Biochemist: What is the target, and where does the binder sit?

Structural biologist: It is bacterial 50S ribosomal protein L17, part of the large ribosomal subunit. The site spans several helices and nearby loops. Nothing here is measured: structures and binding effects are all computed.

Biochemist: The target sequence is: MKHRNGNKKLNLPTDQRLALIKQLVRNLVSNKSIKTTSARAKQASQFAEKLITIAKNDTVVNRRHAFKLINNKEFVKLLFNIASSYKERDGGYTRIIKCGLRKGDSAEMSMLELV

The starting binder, 94 residues long, is: SRKEKDALLEELLTEAVAMHDRFEKLIEKGAGDEDFRKVFEEFLAKIEAKGVPDEVLDHFRRAFERFLKAKNKEEGAQRLLEIVMAVFIMWVAQ

Predicted starting complex, target first:
Amino acid sequence: MKHRNGNKKLNLPTDQRLALIKQLVRNLVSNKSIKTTSARAKQASQFAEKLITIAKNDTVVNRRHAFKLINNKEFVKLLFNIASSYKERDGGYTRIIKCGLRKGDSAEMSMLELV
Amino acid sequence: SRKEKDALLEELLTEAVAMHDRFEKLIEKGAGDEDFRKVFEEFLAKIEAKGVPDEVLDHFRRAFERFLKAKNKEEGAQRLLEIVMAVFIMWVAQ
Repeated sequence: MKHRNGNKKLNLPTDQRLALIKQLVRNLVSNKSIKTTSARAKQASQFAEKLITIAKNDTVVNRRHAFKLINNKEFVKLLFNIASSYKERDGGYTRIIKCGLRKGDSAEMSMLELV
Repeated sequence: SRKEKDALLEELLTEAVAMHDRFEKLIEKGAGDEDFRKVFEEFLAKIEAKGVPDEVLDHFRRAFERFLKAKNKEEGAQRLLEIVMAVFIMWVAQ
């Protein structure tokens, strides 16, 4: 577990940030690829990889966990179907590809993709 | 290790859903705030024993207080559950 002593603070989600992360992950799973800021891509990737890890073990309990978190039956079906293709892989289900700066505010942008 | 983190996450999510199941039953009975608080404090004790740090526990306490103020207890309990599950996912991922 990452050490919290010293200067690094946990970045715990509020309701608003959780809603954003969930939407990014839904779009990632549905479209296999999304473009967003690099900071958001990192957070969405971390969330998605753990969700895929849960879904690799297709049990009633884990389907219930996914449904409790993302209250969408069709998404849960899609998630578990996609996760089955990763059974032989231990992590690394996503990749982040930096793709330059956004016009206007120069935010660093990334493509977040399912591997 | 990654497998240890995955196992811990599954345990924590199971505890979160168990707490939410108990909240649903309490809501059906028209229970008061102290009944919810007892269940919530039992949940906190269980996850603290599994190594969840005070910063996370305090985040959950603030979310629980928002639940107590919710006009619609069913919606409030769902939002508390979602925050708890998401925080576990993000914390273990770090």

We start with L81→I, in binder helix 4, where leucine rests against the target's K68. Which binds more tightly, variant or original?

Structural biologist: The variant, as predicted, and it becomes the working design. Isoleucine only grazes K68, but the binder's V87 and I89 gain contact with the target's L12 and I54, while a salt bridge to its K50 goes. The branched side chain may subtly reseat the helix.

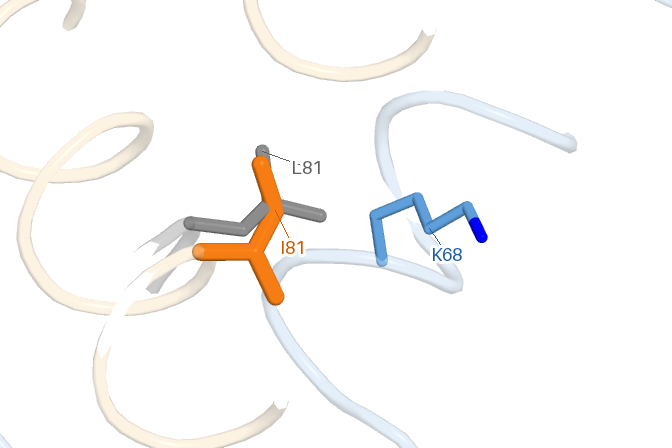
L81→I beside target K68, with the old side chain gray, the new one orange and target residues blue. Throughout, dashed lines are the polar contacts of just the one model drawn; the text goes by what most predictions agree on, which may be fewer bonds.

Biochemist: R79, in the same helix, just brushes the target's D15. Does R79→K tighten or loosen binding?

Structural biologist: Seemingly neither, in the model. Lysine keeps both the charge and the marginal contact. R79 stays.

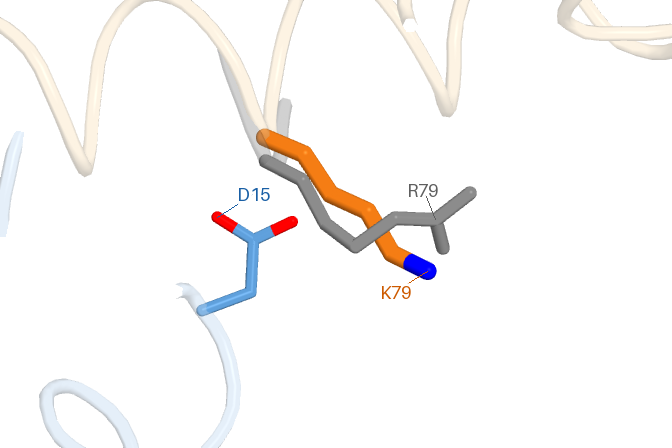
R79→K beside target D15.

Biochemist: H59, in helix 3, lies against the target's L12 and hydrogen-bonds to its P13 backbone. Would skipping H59→A mean missing a better binder?

Structural biologist: No, predicted binding is about the same, so H59 stays. Alanine touches the target's L10 and L12, which suggests the hydrogen bond is dispensable.

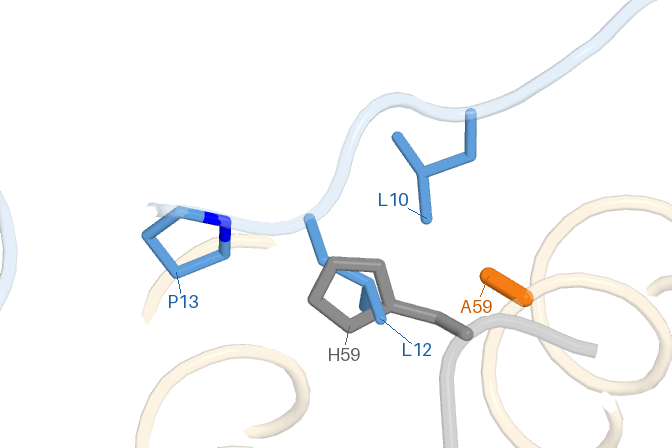
H59→A with target L10, L12 and P13.

Biochemist: F64, also in helix 3, has no lasting target contact. Which binds better, F64→L or the working design?

Structural biologist: They look equivalent in the prediction. Leucine stays clear of the target too, and we keep F64.

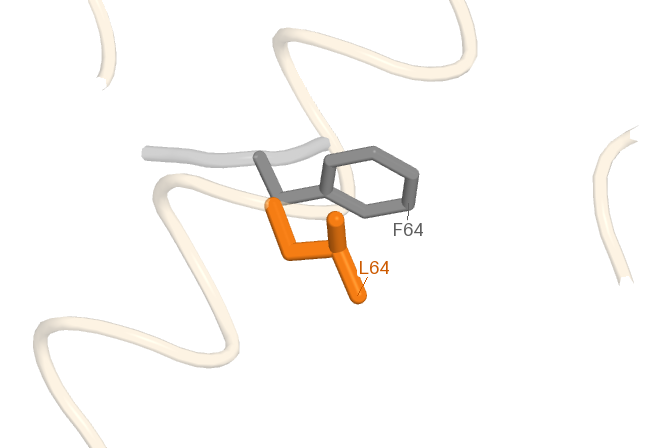
F64→L, with no target residue near enough to draw.

Biochemist: I89, in helix 4, sits against the target's K50 and I54. Is binding tighter or looser with I89→F?

Structural biologist: Neither, the model suggests. The ring also reaches the target's F47, L51 and L69, so this greasy patch seems to accept extra bulk without rewarding it. I89 stays.

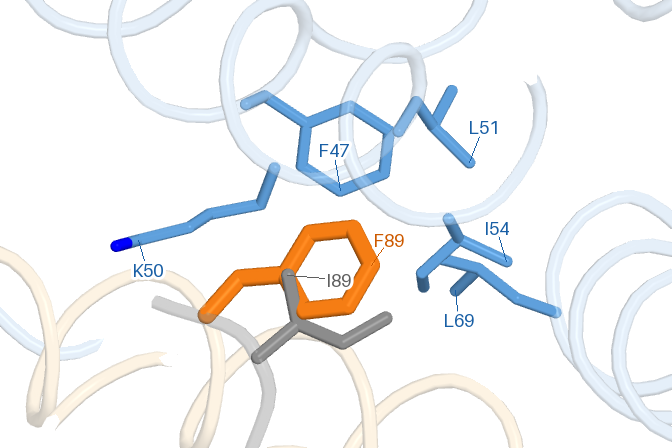
I89→F among target F47, K50, L51, I54 and L69.

Biochemist: F60, in helix 3, makes no consistent target contact. I'm tempted to drop F60→L. Would I miss a better binder?

Structural biologist: Yes, it is predicted to bind better, and it joins L81→I in the working design. Leucine makes no consistent contact either, but the binder's D6 regains its salt bridge to the target's K50. That also happens in neutral steps, so contacts don't explain the gain; altered packing within the binder might.

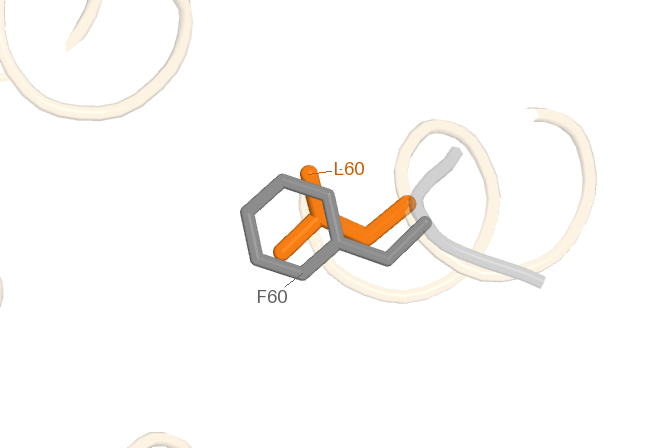
F60→L, with no target residue near enough to draw.

Biochemist: M90, in helix 4, touches the target's P13, Q43, Q46 and F47. Compare M90→F with the working design: which holds more tightly?

Structural biologist: Their computed binding is comparable. Phenylalanine keeps those partners and adds the target's I21, apparently filling the space equally well. M90 stays.

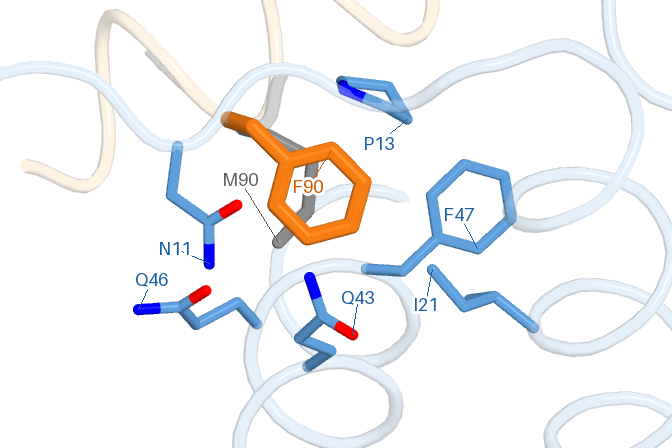
M90→F with target P13, I21, Q43, Q46 and F47.

Biochemist: R66, in helix 3, forms a salt bridge with the target's D15. Does R66→E strengthen or weaken binding?

Structural biologist: Neither, by the look of the prediction. Glutamate loses the bridge and finds no stable partner, so that pairing probably contributes little. We keep R66.

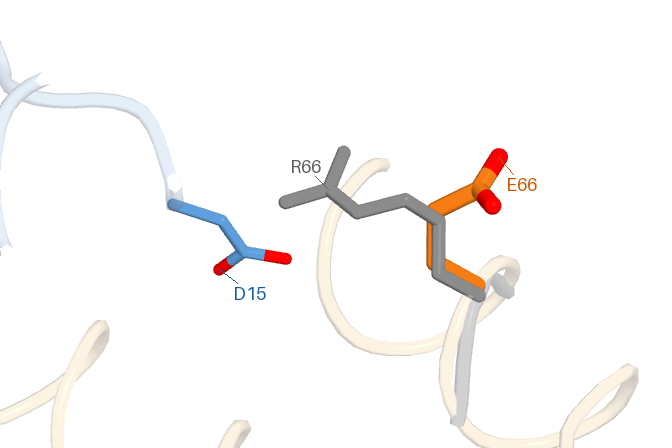
R66→E near target D15.

Biochemist: M85, in helix 4, nestles against the target's H65, K68 and L69. Would leaving out M85→Q cost us a better binder?

Structural biologist: No, drop it; predicted binding declines. Glutamine still touches L69 and hydrogen-bonds to H65 and the K68 backbone. Those bonds probably don't repay the cost of stripping water from an amide and losing methionine's nonpolar packing.

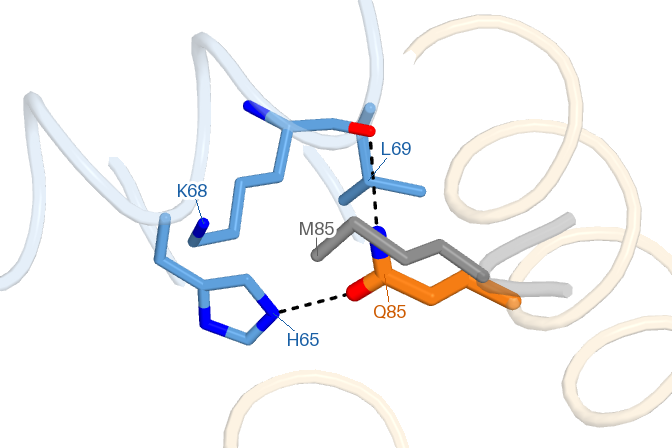
M85→Q with target H65, K68 and L69.

Biochemist: L13, in helix 1, leans on the target's I54 and H65. Which binds more tightly, L13→N or the working design?

Structural biologist: The working design, by a wide predicted margin. Asparagine only skims the target's K50 and H65, and the binder's V17 loses H65 as well. A small polar residue likely leaves this hydrophobic patch poorly covered.

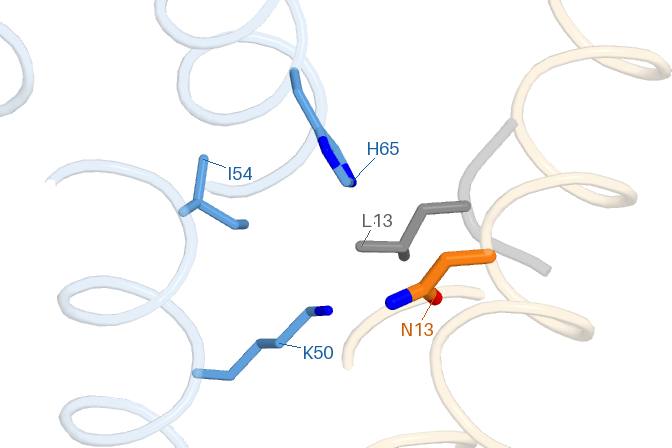
L13→N with target K50, I54 and H65.

Biochemist: E82, in helix 4, makes a salt bridge with the target's K22 and touches its L69. Tighter or looser with E82→L?

Structural biologist: Far looser, in the prediction, so we discard it. The model cannot place this variant reliably, leaving no new contacts to read. Presumably K22 needs a charged partner, which leucine cannot be.

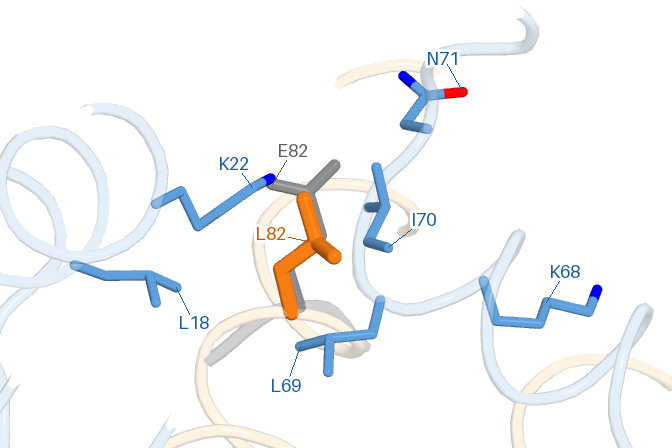
E82→L laid onto the earlier design's pose, with target K22, L69 and their neighbors.

Biochemist: E82→D shortens that same side chain. If I pass over it, do I miss a better binder?

Structural biologist: No, predicted binding falls, so E82 stays. Aspartate keeps the K22 bridge but loses L69, and the binder's H59 shifts off the target's L12 and P13. Glutamate's reach seems to matter alongside its charge.

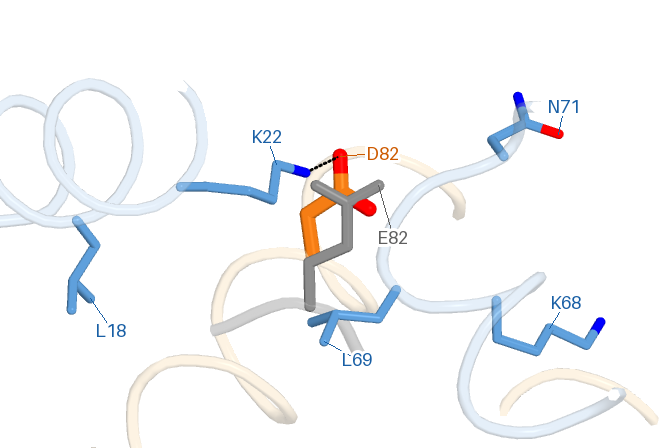
E82→D with target K22, L69 and their neighbors.

Biochemist: Back to R66 and its bridge to the target's D15. Which binds better, R66→D or the working design?

Structural biologist: Neither; the predictions look alike, and R66 remains. Aspartate, like glutamate, has no regular partner, again suggesting that the bridge is optional.

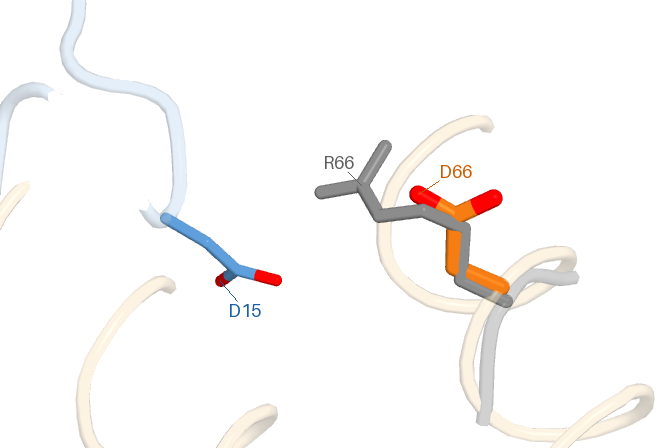
R66→D near target D15.

Biochemist: I89 now lies against the target's F47 and K50. Does I89→Y tighten or loosen binding?

Structural biologist: It loosens it sharply, the model says, so I89 stays. Tyrosine touches the target's F47, K50, L51 and L69, much as phenylalanine does. Phenylalanine is tolerated, albeit before F60→L, so the likely culprit is the hydroxyl, crowded or unpaired among nonpolar side chains.

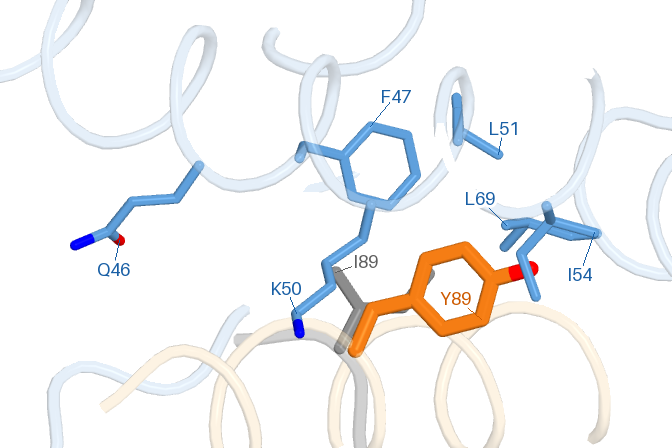
I89→Y with target F47, K50, L51, I54 and L69.

Biochemist: H59 still contacts the target's L12 and P13 backbone. I'm inclined to omit H59→Y. Would I lose a better binder?

Structural biologist: No, expected binding is about the same. Tyrosine keeps both contacts and adds hydrogen bonds to the target's D15, but the binder's I83 loses several contacts. With alanine also neutral, this position seems permissive. H59 stays.

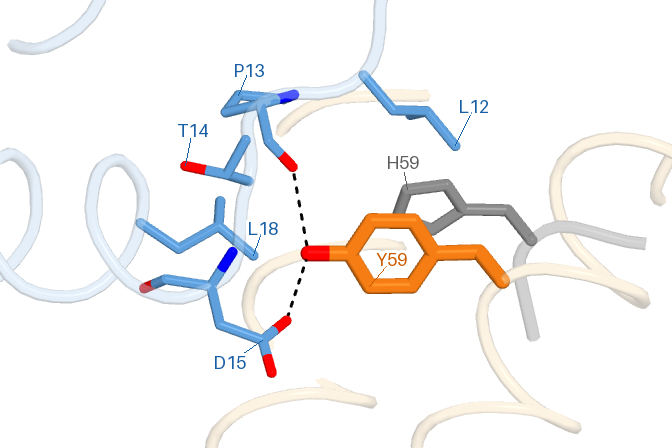
H59→Y with target L12, P13 and D15.

Biochemist: M90→H replaces the methionine touching the target's P13, Q43, Q46 and F47. Does the variant or the working design bind more tightly?

Structural biologist: The model doesn't separate them, so M90 stays. Histidine keeps P13, gives up the other partners and picks up the target's L18. The exact packing here appears to matter little.

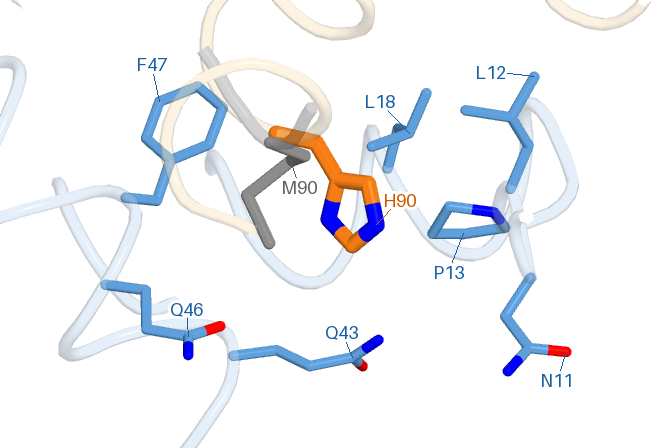
M90→H with target P13, L18, Q43, Q46 and F47.

Biochemist: Which design comes out best overall?

Structural biologist: The one carrying F60→L/L81→I. It is predicted to bind far better than the starting binder, with a confidently modelled interface. Its sequence is: SRKEKDALLEELLTEAVAMHDRFEKLIEKGAGDEDFRKVFEEFLAKIEAKGVPDEVLDHLRRAFERFLKAKNKEEGAQRLIEIVMAVFIMWVAQ

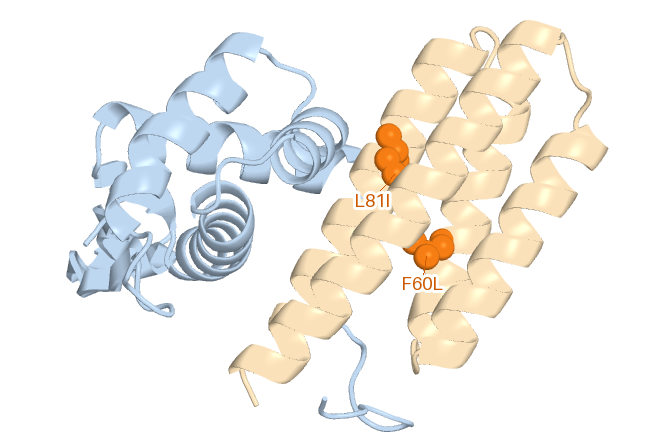
The final complex, with the target pale blue, the binder pale orange and the side chains changed from the start as orange spheres.

Biochemist: So what does this target want from a binder?

Structural biologist: The predictions favor nonpolar side chains from binder helices 1 and 4: L13 on the target's I54 and H65, M85 on its H65, K68 and L69, and isoleucine or phenylalanine at 89 against its F47 and K50. They also favor glutamate at binder position 82, long enough to pair with the target's K22 while touching its L69. The binder's D6, D21 and E24 pair with the target's K50, R64 and K68, though no swap tests them.

Binder positions 59, 66, 79 and 90 tolerate the swaps tried. The predicted gains come from leucine at 60 and isoleucine at 81, which have little or no target contact and probably act indirectly. Avoid polar amides at 13 and 85, tyrosine at 89, and shortening or neutralizing E82.